Minibinder mutants against the anaerobic ribonucleoside-triphosphate reductase-activating protein

Target sequence: MKYGQIRKYDVANGPGIRTTFFISGCDRNCKNCFNRDYMDFNYGKTWNDESLKEVLSYLKLKEVEGLTILGGEPFESPEGLYDALVQIREETDKSIRIYSGFKFEVLNNFRLSRKILELIDVLVDGEFVEDLKDLKLKFRGSSNQRIIDVKKSLKYNNVILLDGYN

Starting binder sequence: GEPIIVQGADPENIKSSIFRLLAMAERAKAEGDTESQAEALEAIQEHYALIQELFPNLLSPAEKAEIERRIERLKQ

Predicted structure:
Amino acid sequence: MKYGQIRKYDVANGPGIRTTFFISGCDRNCKNCFNRDYMDFNYGKTWNDESLKEVLSYLKLKEVEGLTILGGEPFESPEGLYDALVQIREETDKSIRIYSGFKFEVLNNFRLSRKILELIDVLVDGEFVEDLKDLKLKFRGSSNQRIIDVKKSLKYNNVILLDGYN
Amino acid sequence: GEPIIVQGADPENIKSSIFRLLAMAERAKAEGDTESQAEALEAIQEHYALIQELFPNLLSPAEKAEIERRIERLKQ
Repeated sequence: MKYGQIRKYDVANGPGIRTTFFISGCDRNCKNCFNRDYMDFNYGKTWNDESLKEVLSYLKLKEVEGLTILGGEPFESPEGLYDALVQIREETDKSIRIYSGFKFEVLNNFRLSRKILELIDVLVDGEFVEDLKDLKLKFRGSSNQRIIDVKKSLKYNNVILLDGYN
Repeated sequence: GEPIIVQGADPENIKSSIFRLLAMAERAKAEGDTESQAEALEAIQEHYALIQELFPNLLSPAEKAEIERRIERLKQ
């Protein structure tokens, strides 16, 4: 698994001050992708024990509310993502948020993707759609995207939107 | 450098969090923690540039002047 960057203090990709981790690789071929380098699965640095220690050290800071994972398509590196999340969850109960172009219903039907969902709190699902872009939207780029309470959605086997968002 | 990647910002969250980061950097400076000061300052400058690019009307002239003054003090 490769990643383009780790940001210690990110205030643009989720509530509060968050650490962000940007996974490389995406097969979606988005026309207006924010950074086309993230389509390349070989872009950036290799995720390893040093990367994990770095992220964990940031998540220990009282000022850091949680972790946001985005970049290319996190669920197209599911083995590496799962292994990283298992190790992160061993050390912290802080909020974990993932942005994905896949819908919850799709992810919930694949065994490994569902195991990843079991380790996170919030999924922002749906492809960015330029014609539905709205800069007034909070924590989503286009109006078709959903901000999902993952724990409730898994419990009730149905999409439940996060209260106060959408 | 590496630009901030955004997949759906909340401009009010960015604004409030910049003031939080300023307070964090100012505490680090007062404690002599130059590493924490530098890390917080870097995040402040990057997100301040992001606000001006994406949300040019979010900050009042007074807010911009305050943020810029505090950034300048943190560089010294």

The site on this activating protein centres on a strand and loop running from Gln5 to Ile17, with Phe22, Phe34, Glu63, Tyr99 and the loop around Phe139 also taking part. The 76-residue binder meets it with an N-terminal loop and two helices. All structures and binding outcomes here are computed predictions, not measurements. Each mutant is made from and compared with the template, the best design so far, which at first is the starting binder.

1. Q: What does Ile5→Pro do in the binder's N-terminal loop? A: The mutant is more likely to bind, by the model, and becomes the template. Proline keeps the backbone hydrogen bond to target Asn13 and the packing against target Phe22 and Phe34, but loses target Tyr38. Binder Glu2 and Gln7 gain hydrogen bonds to target Tyr43 and Arg140, respectively. Proline's ring may hold the loop in a suitable shape.

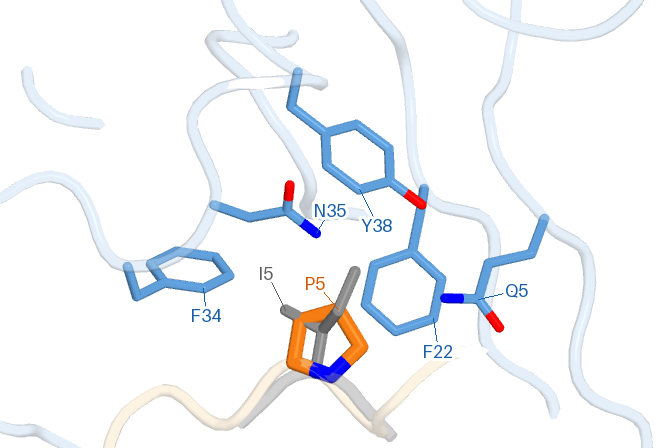
Ile5→Pro, with the old side chain gray, the new one orange, and target residues including Phe22, Phe34 and Tyr38 blue. These views use one predicted model apiece and draw its polar contacts as dashes; the text counts only contacts that most of the models share.

2. Q: How does Ala40→Gly fare in the binder's second helix? A: The model finds binding less likely, so alanine stays. Both residues only graze target Tyr9, so the contacts offer no explanation. Glycine's flexibility may destabilize the helix.

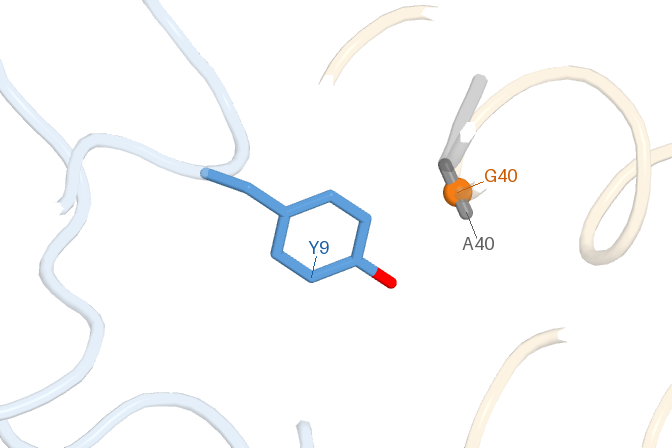
Ala40→Gly beside target Tyr9.

3. Q: What follows from Gly8→Ile in the binder's N-terminal loop? A: Predicted binding becomes far less likely, and glycine is kept. Isoleucine lies against target Asn13, Tyr99, Phe139 and Arg140, but glycine's backbone hydrogen bond with target Phe139 disappears. A branched side chain probably crowds a spot where the two backbones need to approach closely.

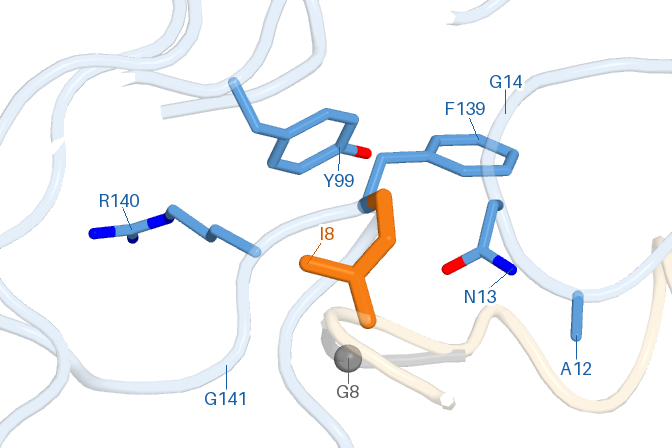
Gly8→Ile among target Asn13, Tyr99, Phe139 and Arg140.

4. Q: What about Ser36→Glu in the binder's second helix? A: By the model, this mutant is more likely to bind, and it is the new template. Serine has no stable contact, whereas the longer, negatively charged glutamate forms a salt bridge with target Lys8 and both touches and hydrogen-bonds to target Tyr9. These gains appear to outweigh binder Glu39's lost packing against target Lys8.

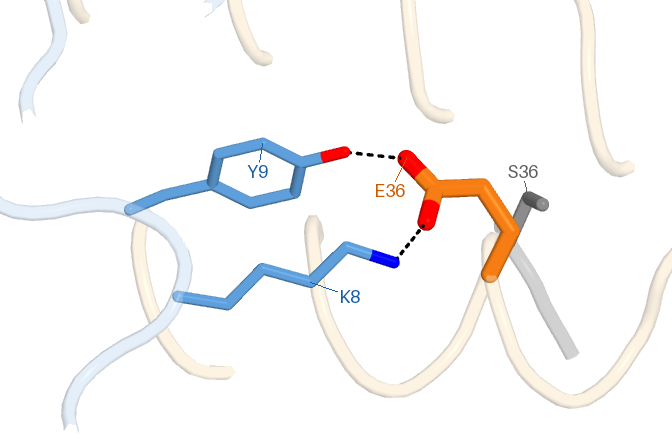
Ser36→Glu with target Lys8 and Tyr9.

5. Q: How does Pro3→Val compare, near the binder's N-terminus? A: The modelled likelihood of binding is about the same, and the template stands. Proline only brushes target Gln5, while valine makes a backbone hydrogen bond to it. Binder Glu2 meanwhile loses its bond to target Tyr43, so the changes may cancel.

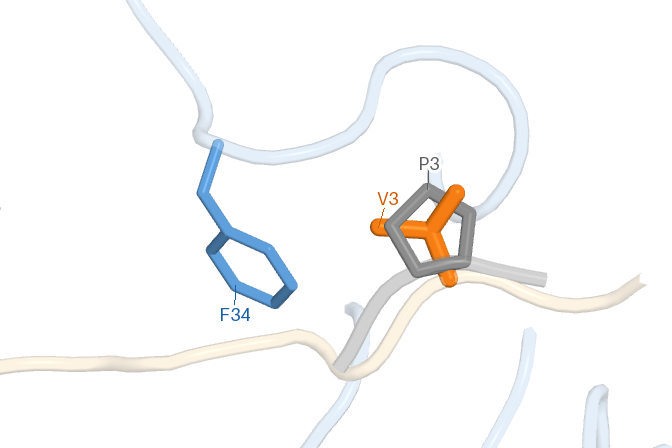
Pro3→Val near target Phe34.

6. Q: What happens with Glu36→Tyr in the binder's second helix? A: The mutant is far less likely to bind, according to the model, so glutamate remains. Tyrosine touches and hydrogen-bonds to target Glu63, giving up target Lys8 and Tyr9. Binder Arg27 also loses its salt bridge with target Glu63. Losing both charge pairs is a plausible cause.

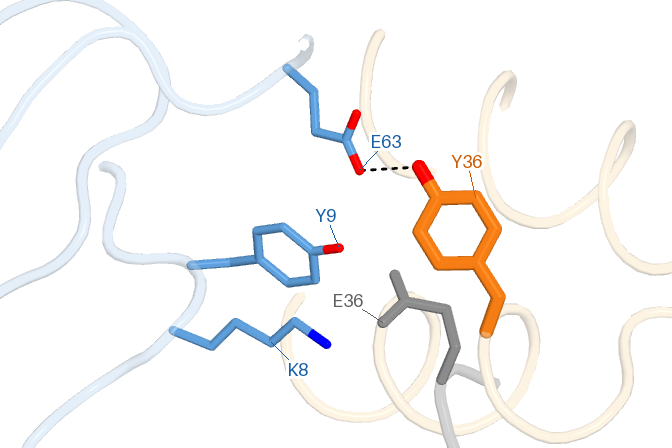
Glu36→Tyr with target Lys8, Tyr9 and Glu63.

7. Q: What does Arg20→Tyr do in the binder's first helix? A: The model rates binding far less likely, and arginine is retained. Both side chains rest on target Ile17, but tyrosine merely touches target Glu63, whose backbone accepts a hydrogen bond from arginine. A flexible, positive side chain probably suits this acidic neighbour better than a rigid, neutral ring.

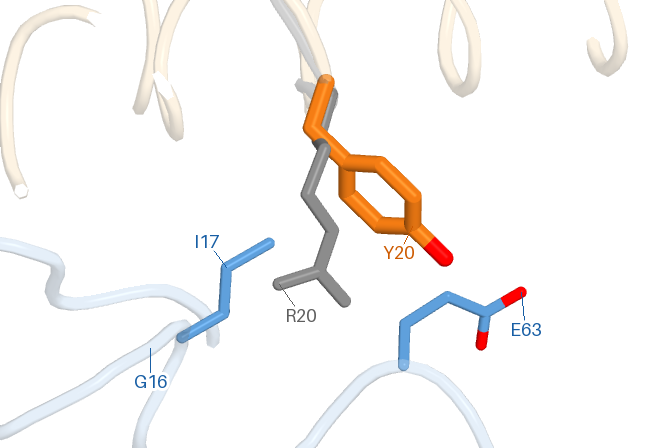
Arg20→Tyr with target Gly16, Ile17 and Glu63.

8. Q: How does Ser17→Thr fare in the binder's first helix? A: Binding is predicted to be less likely, and the replacement is dropped. Threonine keeps serine's contact with target Val11 and adds target Gly16 and Ile17, so the contacts alone do not explain the result. Its branch next to the backbone may fit the helix poorly.

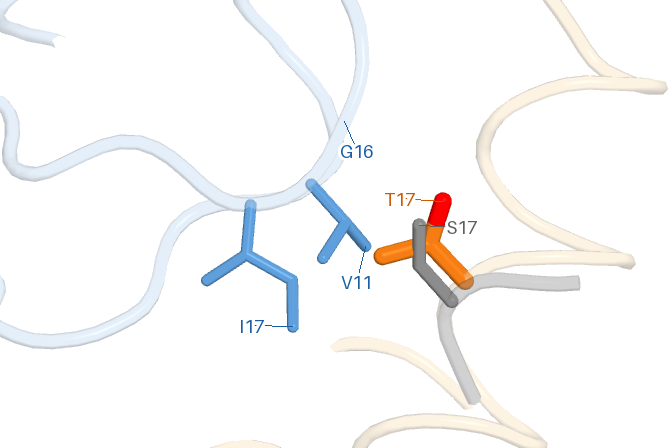
Ser17→Thr with target Val11, Gly16 and Ile17.

9. Q: What comes of Ile14→Val in the same binder helix? A: The mutant is about as likely to bind as the template, by the model, and is not carried forward. The shorter valine still reaches target Val11 but loses target Ala12. Binder Ala9 picks up that contact, which may compensate.

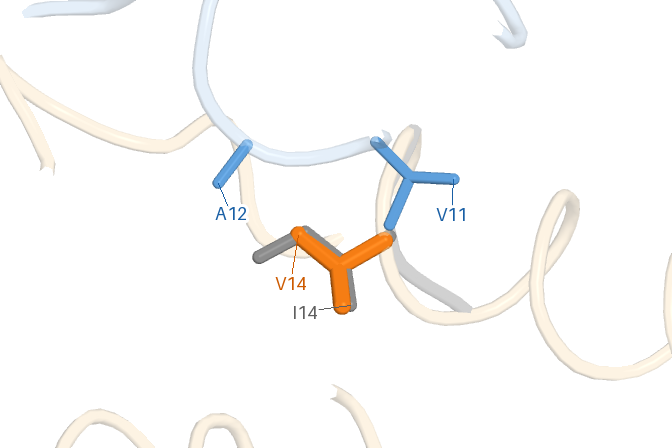
Ile14→Val with target Val11 and Ala12.

10. Q: What about Ser17→Asn in the binder's first helix? A: The model judges this mutant more likely to bind, making it the template. Where serine touches only target Val11, asparagine also reaches target Gly16 and Ile17. Threonine reaches the same residues, so the difference may lie in shape and chemistry: asparagine branches farther from the backbone, and its amide may suit the target loop's polar main chain.

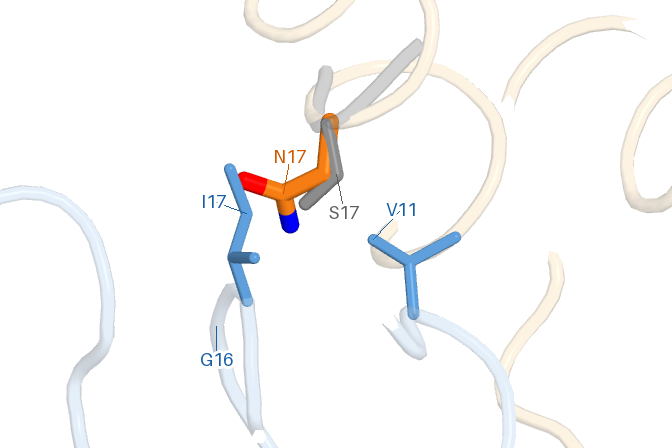
Ser17→Asn with target Val11, Gly16 and Ile17.

11. Q: What follows from Gln7→Ala in the binder's N-terminal loop? A: The predicted chance of binding is essentially unchanged, and glutamine stays. Alanine keeps the contact with target Tyr99 and exchanges hydrogen bonds with target Arg140 and Gln145 for backbone bonds with target Asn13 and Gly141. Binder Gly8 loses its bond to target Phe139. The loop seems able to settle into another, comparable arrangement.

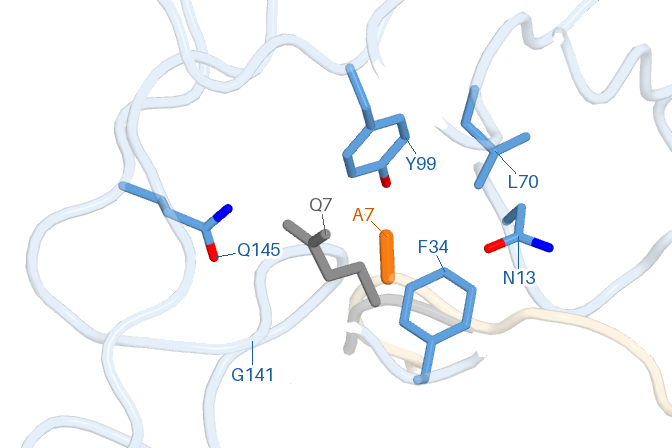
Gln7→Ala among target Asn13, Tyr99, Gly141 and Gln145.

12. Q: What happens when Arg20→Val in the binder's first helix is paired with Glu39→Lys in its second? A: Together they make binding far less likely in the model, and neither is kept. Valine still touches target Ile17 and lysine still touches target Lys8, but the salt bridge to Lys8 is gone, as is the one between binder Arg27 and target Glu63. Charge repulsion at target Lys8, the loss of binder Arg20, or both could be responsible.

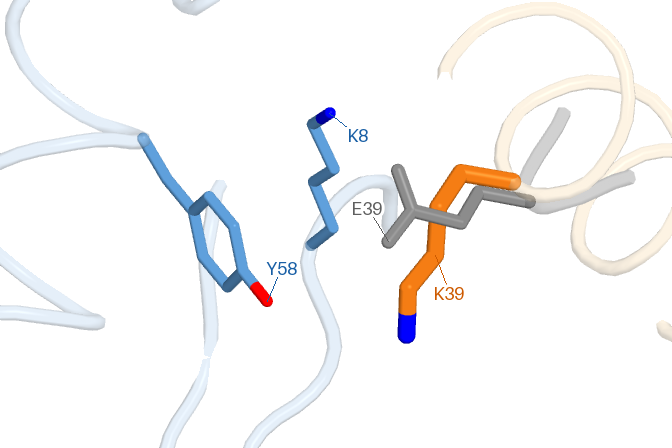
Glu39→Lys with target Lys8 and Tyr58.

13. Q: How does Glu39→Thr compare, in the binder's second helix? A: The model finds binding about equally likely, so the template is unchanged. Threonine stays against target Lys8 without a salt bridge, perhaps tolerated because binder Glu36 already pairs with that lysine. Losing this bridge alone therefore probably does not explain the previous mutant.

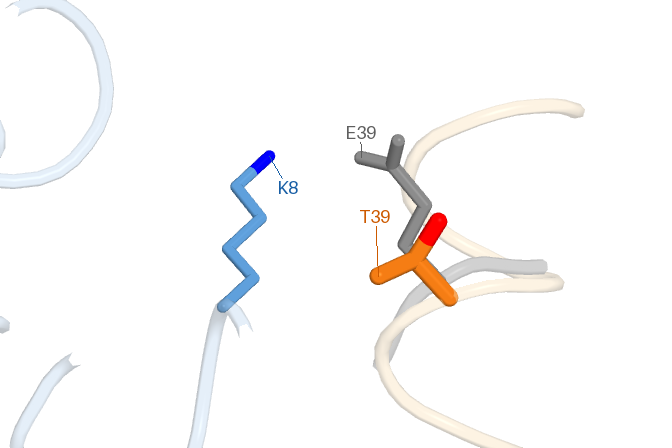
Glu39→Thr beside target Lys8.

14. Q: What happens when Glu46→Asp in the binder's second helix is paired with Leu58→Phe in a binder loop? A: This mutant is more likely to bind, by the model, and becomes the template. The shorter aspartate preserves the salt bridge with target Arg7, while neither residue at binder position 58 makes lasting contact with the target. Binder Val6 gains contact with target Asn13 and binder Gln7 with target Phe34, while binder Ile14 loses target Ala12. The binder may sit a little differently, but neither replacement can be credited alone.

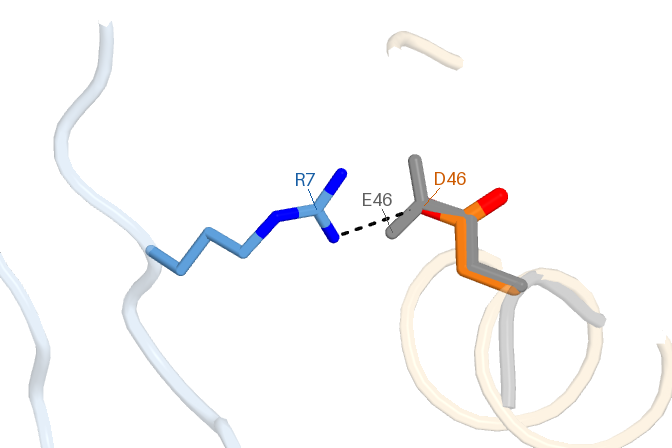
Glu46→Asp beside target Arg7.

15. Q: What does Ile51→Met do in the binder's second helix? A: It leaves the modelled likelihood of binding about level, and isoleucine is kept. Neither side chain engages the target consistently, and one hydrophobic residue presumably serves as well as the other.

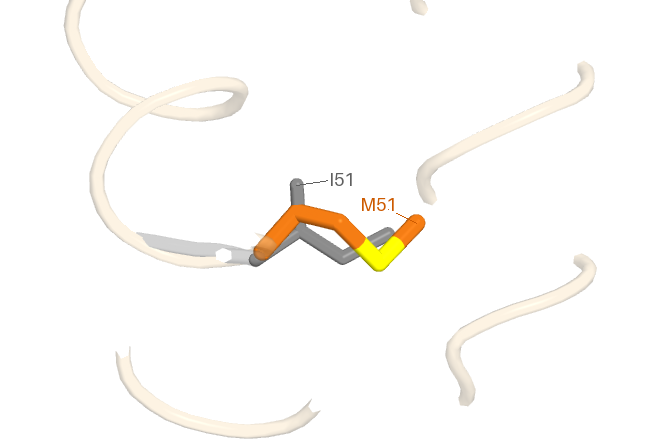
Ile51→Met, with no target residue close enough to be drawn.

The best design overall is mutant 14, which carries Ile5→Pro, Ser17→Asn, Ser36→Glu, Glu46→Asp and Leu58→Phe. By the model, it is far more likely to bind than the starting binder, and its interface is predicted with confidence.

Final binder sequence: GEPIPVQGADPENIKSNIFRLLAMAERAKAEGDTEEQAEALEAIQDHYALIQELFPNFLSPAEKAEIERRIERLKQ

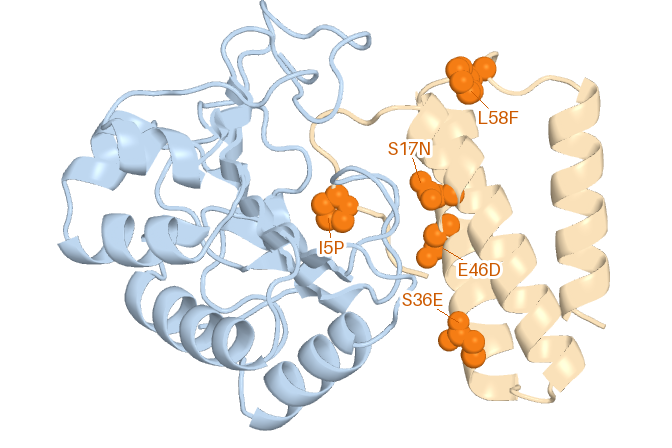
The final complex, with the target pale blue, the binder pale orange, and side chains that differ from the start as orange spheres.

The predictions favor a binder whose N-terminal loop offers backbone hydrogen bonds to target Gln5, Arg7, Asn13, Phe139 and Arg140. In that loop, proline at position 5 suits target Phe22 and Phe34, and glycine at position 8 appears to allow a close approach. In the binder's first helix, Asn13 bonds to the backbone of target Val11, Gly14 and Gly16, although no mutant tests it. The same helix does best with asparagine at 17 and arginine at 20, both against target Ile17. The second helix supplies acidic side chains: glutamate at 36 for target Lys8 and Tyr9, and an acid at 46 for target Arg7.

Binder positions 3, 7, 14, 39 and 51 tolerate the single replacements tried. The predictions disfavor a bulky residue at 8, threonine at 17, tyrosine at 20 or 36, glycine at 40, and valine at 20 combined with lysine at 39.